The target is a DUF3969 family protein from Morganellaceae, possibly a single domain of it: MKLSYHIEDKHAEKFISLLVLGVLQALDKKLISIDEAEGFIFKPYVSDLLETIKSSKELSKIIIDGCLLDDVKDLIPDKLQGEIDALIERTSSVIRNSKEIGRLVEKEIRVVGKGINEGGM

The starting binder is a nanobody of 119 residues: EVKLVESGGGLVQPGGSLRLSCAASGFIFSVYPVGWYRQTPGKQRDLVADIDGADDTNYGDSVKGRFTISRDNTKNTVYLQMNSLKPEDTAVYYCARLINLPVVMYYYWGQGTQVTVSS

The predicted pose of the binder on its target:
Amino acid sequence: MKLSYHIEDKHAEKFISLLVLGVLQALDKKLISIDEAEGFIFKPYVSDLLETIKSSKELSKIIIDGCLLDDVKDLIPDKLQGEIDALIERTSSVIRNSKEIGRLVEKEIRVVGKGINEGGM
Amino acid sequence: EVKLVESGGGLVQPGGSLRLSCAASGFIFSVYPVGWYRQTPGKQRDLVADIDGADDTNYGDSVKGRFTISRDNTKNTVYLQMNSLKPEDTAVYYCARLINLPVVMYYYWGQGTQVTVSS
């Protein structure tokens, strides 16, 4: 079974930016690793998705810049915290400049896959 | 290991054209800004053109309208098309991979290829 979020494209930018901020704050608090953050949100596919739905250019660039944090850690580790801090501020600015979108409806979160293996069952 | 290999340099007459290529390996090519820099003896390396992961481009002022940067993510290659070449374009041209972040600027350089514009 899989947990699924079904978010309309008009809500997607703010939804993704809130997830990005949550992941960055978890990185800042050392609750997750950079590898885990990449597995969750900082991958080129997410940037491509945001461009497909015509999200702001800045959010797509935040995603791509987040993909580079592993190299900062490996090559210039003393600068890693500064880059995380900068991404937090940039993401916060995206959220601050986004229009209020009201409530995301409860029906947009569901468990998927429960009936898939039950074709004749 | 990161590897950048430039090719396409040479001798060309003023007004001529050249196309430089940079074959890249050892990193996720599509996410990194990549670019071309040039250096004449005794001077710093100057930006010629760069292109980021979103295909946004920047050009040095002296080459705008004459040079075009492009990338092919399927071949992991960045190109520089140089038209209307002038003697002042004579330099060693370096391919670079950038970490271009608010706090960090880091360059990985290729070996360079010579471009000479002369009668």

The site is mostly helical. On the target, Pro44, Ile64, Cys67, Leu68, Val72, Leu75 and the loop residue Ile76 offer nonpolar surface among charged residues such as Lys61, Asp65, Asp71, Glu83 and Arg90. Numbering runs sequentially along each chain and follows no antibody scheme. All structures and outcomes here are computed rather than measured, and reflect how a structure prediction model rates each interface. Each variant is made from the best binder so far, called the working design, and compared with it.

The first variant puts tryptophan in place of Leu101 in CDR3, the nanobody's third binding loop. The starting binder has no reliable placement on the target, so the leucine's contacts are unknown. Scoring places the variant below the working design in predicted binding. Its placement is also uncertain, leaving no contacts to explain the drop, and leucine stays.

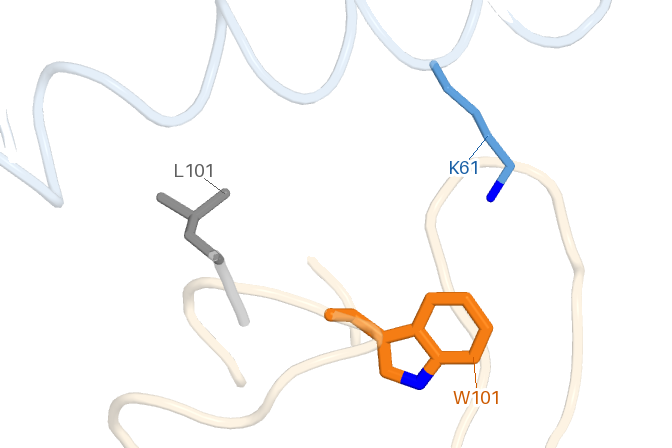
Tryptophan (orange) in place of Leu101 (gray) is shown with target Lys61 (blue), the old binder laid onto the new pose. Only one of the repeated predictions is pictured each time, with dashes for its possible hydrogen bonds; the discussion ignores those that don't recur across predictions.

The next variant has lysine in place of Ile99 and tyrosine in place of Val103, two CDR3 residues with no assignable partners as yet. Computationally, it binds less favorably than the working design. The model again fails to settle on a pose, and the loss cannot be traced to either change. Neither is kept.

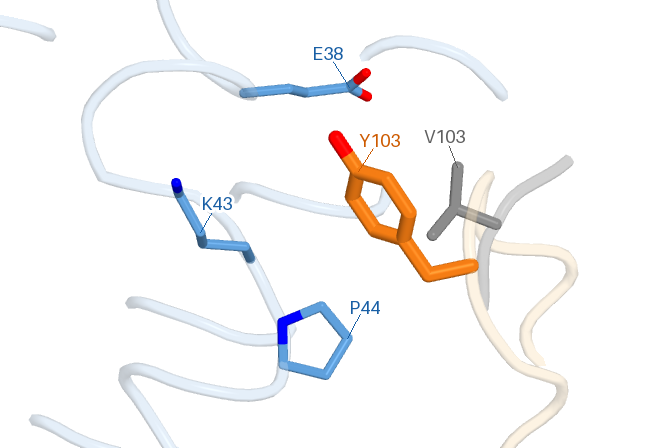
Tyrosine in place of Val103 is shown with target Glu38, Lys43 and Pro44, the old binder laid onto the new pose.

In CDR2, tyrosine goes in place of Gly53, whose contacts are likewise unknown. The calculations indicate that this strongly favors complex formation, and the variant becomes the working design. The binder now has a defined pose, with Tyr53 resting against target Lys61 and Ile64. Glycine has no side chain, so the ring probably supplies a missing anchor by covering the isoleucine and the hydrocarbon stem of the lysine.

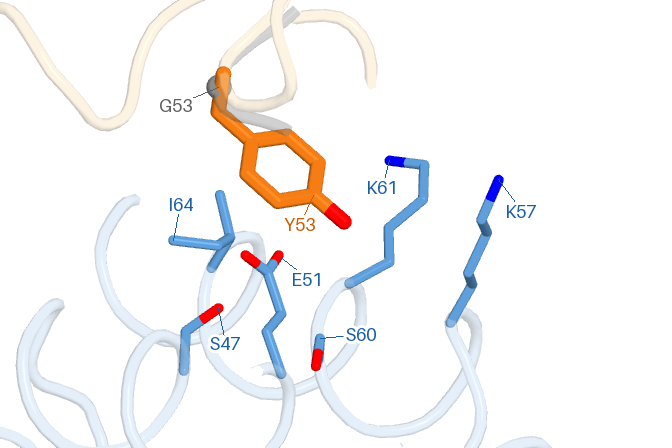
Tyrosine in place of Gly53 is shown with target Ser47, Glu51, Lys57, Ser60, Lys61 and Ile64.

Glutamine is then tried in place of Val103, which lies against target Lys79, Gly82 and Glu83 and makes a backbone hydrogen bond to Glu83. Predicted binding is level with the working design, so valine stays. Glutamine keeps the Gly82 and Glu83 contacts and adds a hydrogen bond to the Gly82 backbone, but it leaves Lys79, and binder Pro102 loses target Ala86. The gains and losses may simply cancel.

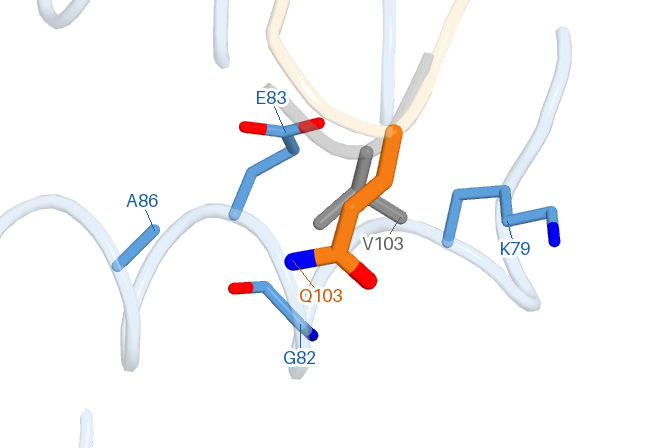
Glutamine in place of Val103 is shown with target Lys79, Gly82, Glu83 and Ala86.

Another variant has arginine in place of Ile99, which only grazes target Leu68, Asp71, Val72 and Leu75. In the model it binds far less favorably than the working design and is set aside. The pose becomes uncertain again. Although Asp71 could in principle pair with arginine, the other neighbors are hydrophobic, and burying a long, charged side chain among them is probably costly.

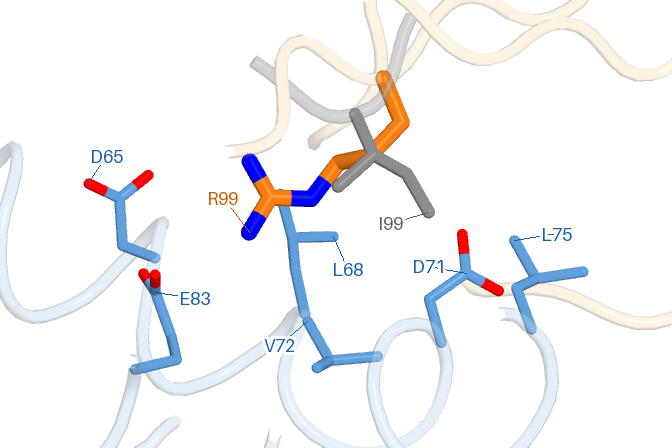
Arginine in place of Ile99 is shown with target Asp65, Leu68, Asp71, Val72, Leu75 and Glu83.

Two CDR3 changes come together next: phenylalanine in place of Leu101, which contacts target Asp65, Leu68 and Glu83, and phenylalanine in place of Tyr106, which contacts target Leu75 and Ile76. The calculations indicate that the pair strongly disfavors complex formation, and both are dropped. No dependable pose remains. A rigid ring may fit poorly at position 101, or the hydroxyl of Tyr106 may matter, but this variant cannot separate the two.

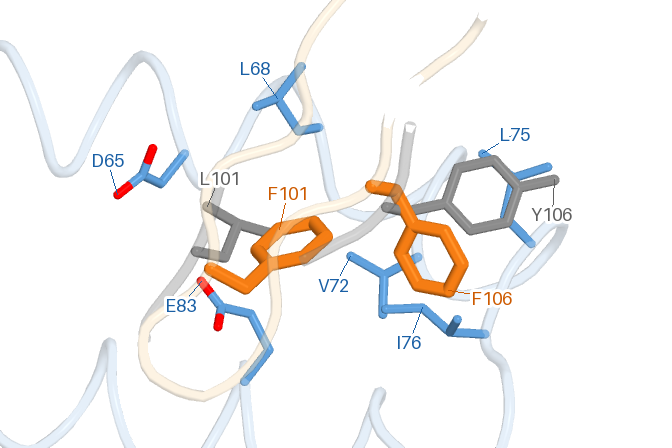
Phenylalanines in place of Leu101 and Tyr106 are shown with target Asp65, Leu68, Val72, Leu75, Ile76 and Glu83.

In the same loop, threonine goes in place of Pro102, which sits against target Ala86. Scoring puts its predicted binding above that of the working design, and the change is carried forward. Thr102 keeps the Ala86 contact and adds a backbone hydrogen bond to target Glu83, although binder Val104 loses touch with target Ile76. Proline has no backbone NH to donate, so providing one near a carboxylate is a likely source of the gain.

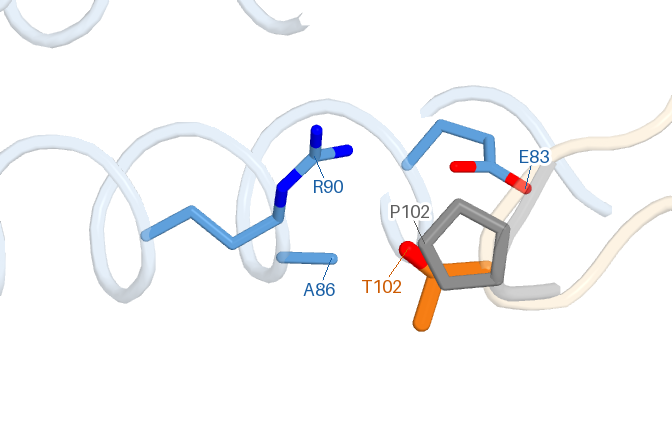
Threonine in place of Pro102 is shown with target Glu83, Ala86 and Arg90.

Arginine is next put in place of Met105, a CDR3 residue with no consistent target contact. Computationally, the variant binds comparably to the working design, and methionine stays. Arginine finds no steady partner either, which probably explains why the added charge matters so little.

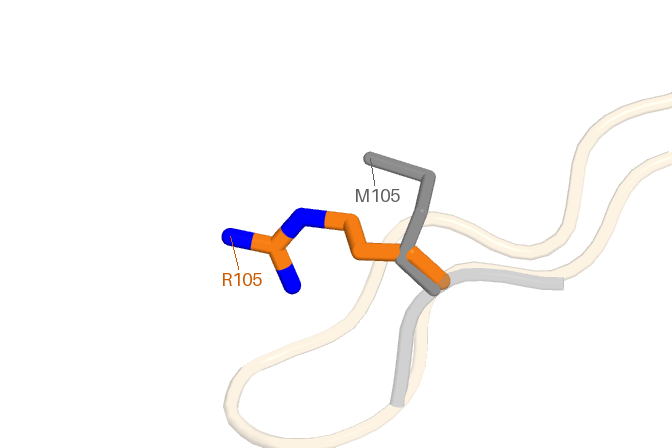
Arginine in place of Met105 is shown, with no target residue near enough to draw.

The following variant combines glutamine in place of Pro33, in CDR1, with leucine in place of Ile99. The proline has no lasting target contact, while the isoleucine brushes target Leu68, Asp71, Val72 and Leu75. The calculations indicate that the pair favors complex formation, and both changes enter the working design. Leu99 packs against Leu68 and Val72, Gln33 stays unengaged, and a salt bridge between binder Arg97 and target Asp71 is lost. Leucine branches farther from the backbone than isoleucine and may fit this patch better, though its effect is not isolated from that of Gln33.

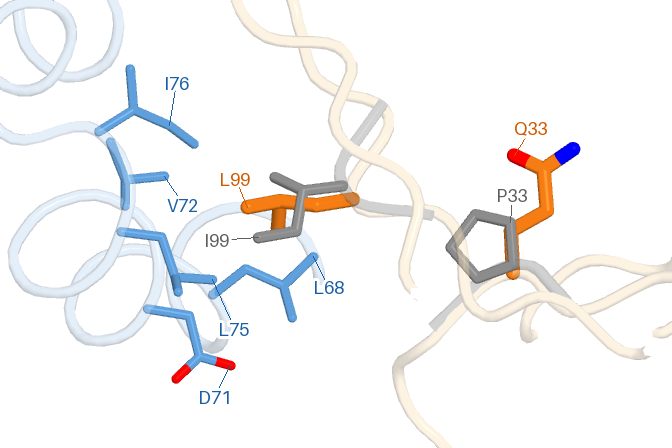
Leucine in place of Ile99 and glutamine in place of Pro33 are shown with target Leu68, Asp71, Val72, Leu75 and Ile76.

Within CDR1, threonine goes in place of Ile28, which lightly touches target Pro44, and methionine in place of Gln33, which has no regular target partner. The variant scores level with the working design in predicted binding, and neither change is kept. Thr28 touches Pro44 just as lightly and Met33 gains no steady contact, suggesting that both positions are peripheral.

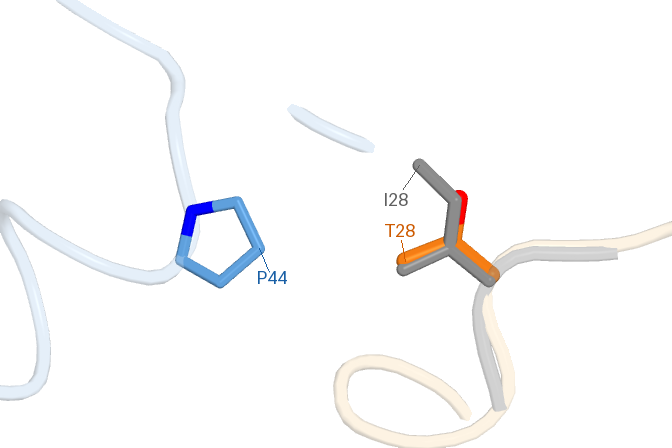
Threonine in place of Ile28 is shown with target Pro44.

Next come tryptophan in place of Tyr32, in CDR1, and arginine in place of Asp56, in CDR2. The tyrosine lies on target Leu68 and hydrogen bonds to target Asp71, whereas the aspartate makes no stable contact. The modelled variant binds less favorably than the working design and is discarded. Trp32 only skims Leu68 and lacks the hydrogen bond, while Arg56 brings positive charge close to target Lys57. Binder Arg97 regains its salt bridge, but binder Tyr53 loses a hydrogen bond to the backbone of target Lys61. Poorer packing, lost hydrogen bonds and charge repulsion could all contribute.

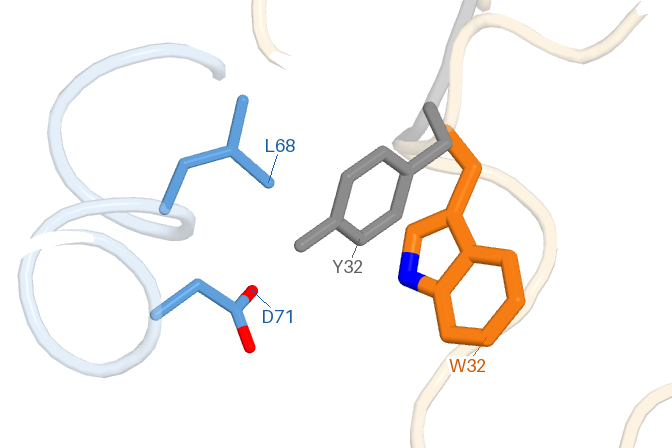
Tryptophan in place of Tyr32 is shown with target Leu68 and Asp71.

Glycine is tried in place of Asp55, a CDR2 residue that does not steadily engage the target. The calculations find the change neutral toward complex formation, and aspartate stays. Glycine is equally unengaged, so the acidic side chain seems to add little to the interface.

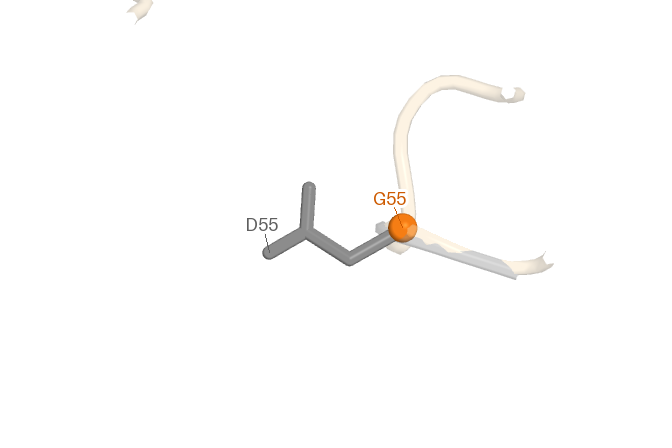
Glycine in place of Asp55 is shown, with no target residue near enough to draw.

Arginine in place of Met105 returns, now in a working design that carries Gln33 and Leu99. The methionine still lacks a steady target partner. Scoring again leaves predicted binding level, and the change is not adopted. Arg105 makes no lasting contact, while binder Val103 gains target Lys79 and binder Val31 loses target Cys67, shifts that may offset each other.

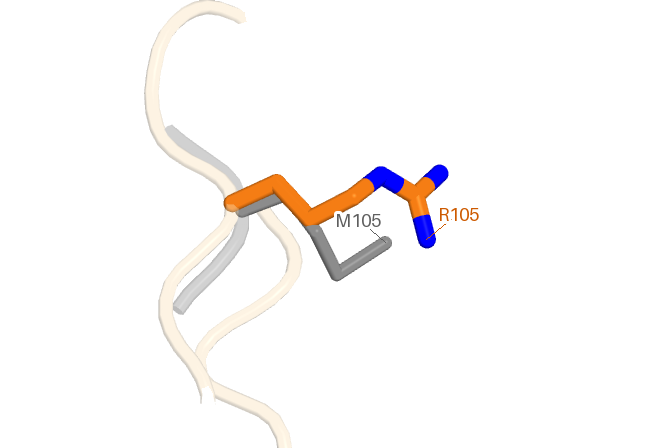
Arginine in place of Met105 is shown in this later variant, with no target residue within drawing range.

Tyrosine now goes in place of Leu101, which nestles against target Asp65, Leu68 and Glu83. Computationally, this variant binds far less favorably than the working design, and leucine is retained. Tyr101 keeps those partners, reaches target Val72 and hydrogen bonds to the Asp65 backbone, and binder Val104 regains target Ile76. However, Val104 loses its backbone hydrogen bond to Glu83, and binder Val103 comes away from target Gly82. The ring probably displaces the neighboring stretch of loop, a reading consistent with the poor predictions for the variants with tryptophan or phenylalanine here. A residue can gain contacts while the interface as a whole suffers.

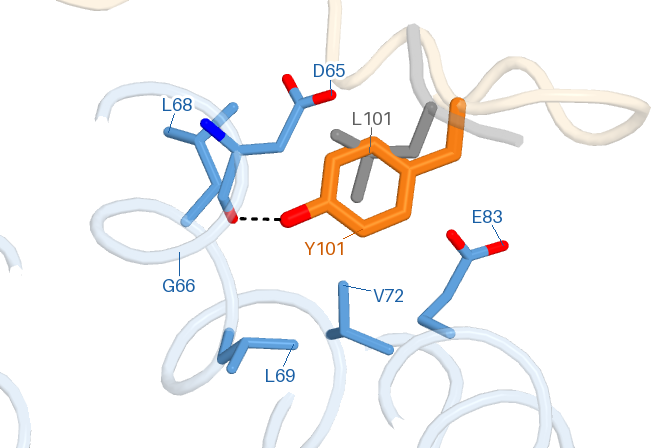
Tyrosine in place of Leu101 is shown with target Asp65, Gly66, Leu68, Leu69, Val72 and Glu83.

One position earlier, tyrosine is put in place of Asn100, which makes only glancing contact with target Lys61. The calculations indicate little effect on complex formation, so asparagine stays. Tyr100 also just grazes Lys61, and its larger ring apparently finds no further surface to cover.

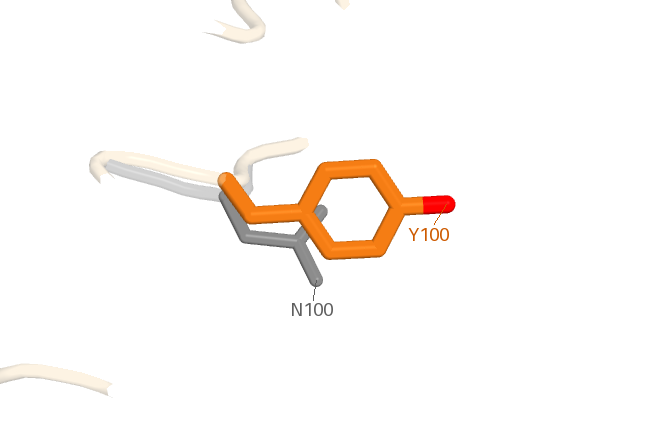
Tyrosine in place of Asn100 is shown, with no target residue near enough to draw.

Lysine is tried in place of Val103, which rests on target Gly82 and Glu83 and bonds to Glu83 through its backbone. Predicted binding ranks level with the working design, and valine stays. Lys103 preserves these contacts without forming a salt bridge, and binder Val104 picks up target Ile76. As with glutamine, the tolerance probably arises because the backbone hydrogen bond survives the change of side chain.

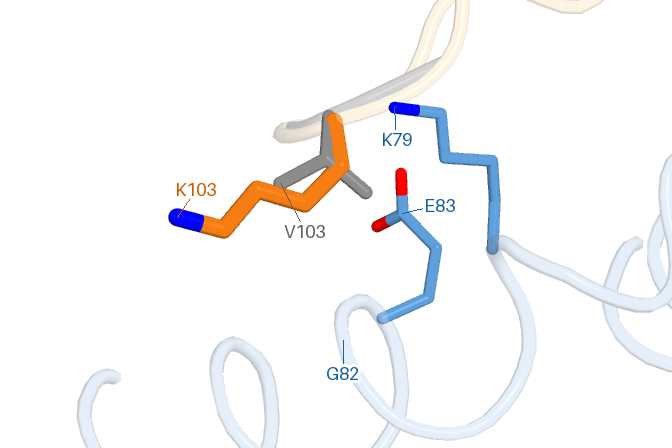
Lysine in place of Val103 is shown with target Lys79, Gly82 and Glu83.

In CDR1, arginine goes in place of Tyr32, the residue that covers target Leu68 and hydrogen bonds to target Asp71. In the model, this variant binds far less favorably than the working design, and tyrosine is kept. Arg32 still contacts Leu68, and both it and binder Arg97 form salt bridges with Asp71, yet binder Tyr53 loses its hydrogen bond to the backbone of target Lys61. That bond also disappears in the Trp32 variant, so Tyr32 may help seat the binder for it. The contacts alone do not explain so large a drop.

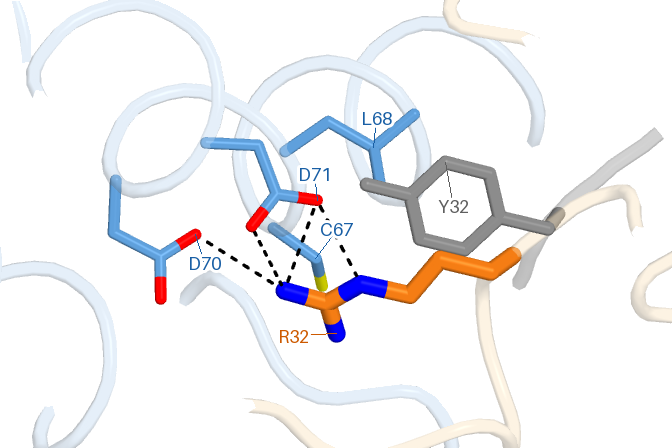
Arginine in place of Tyr32 is shown with target Cys67, Leu68, Asp70 and Asp71.

The best design overall has glutamine in place of Pro33, tyrosine in place of Gly53, leucine in place of Ile99 and threonine in place of Pro102. Its predicted binding is far better than that of the starting binder, and its interface is modelled with confidence.

Its sequence is: EVKLVESGGGLVQPGGSLRLSCAASGFIFSVYQVGWYRQTPGKQRDLVADIDYADDTNYGDSVKGRFTISRDNTKNTVYLQMNSLKPEDTAVYYCARLLNLTVVMYYYWGQGTQVTVSS

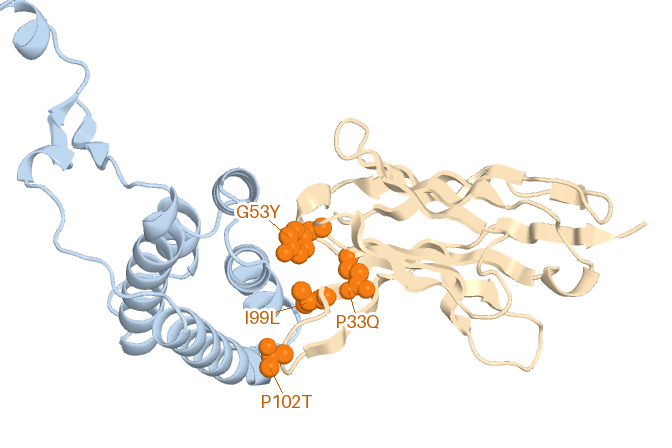
The final complex is shown with the target in pale blue, the binder in pale orange and the side chains that differ from the start as orange spheres.

Against this target, the predictions favor tyrosines at binder positions 53 and 32, each combining packing with a hydrogen bond. Tyr53 covers target Lys61 and Ile64 and bonds to the Lys61 backbone, while Tyr32 joins target Leu68 and Asp71. They also favor leucines at binder positions 99 and 101, both against target Leu68. Binder Val31 extends the nonpolar contact to target Pro44, Ile64 and Cys67, and binder Tyr106 to target Leu75 and Ile76, although neither is varied alone.

The predictions further favor a CDR3 whose backbone at positions 102 to 104 can hydrogen bond to target Glu83. Threonine suits position 102, where in the final model it also touches target Ala86 and bonds to target Arg90. Valine at 104 packs against target Lys79 and Glu83, and position 103 accepts valine, glutamine or lysine. Binder positions 28, 55, 100 and 105 appear indifferent to the changes tried. The models argue against glycine at 53, proline at 102, positive charge at 99, aromatic rings at 101 and replacement of Tyr32, and they suggest that an extra salt bridge to target Asp71 is a poor trade for disturbing the surrounding fit.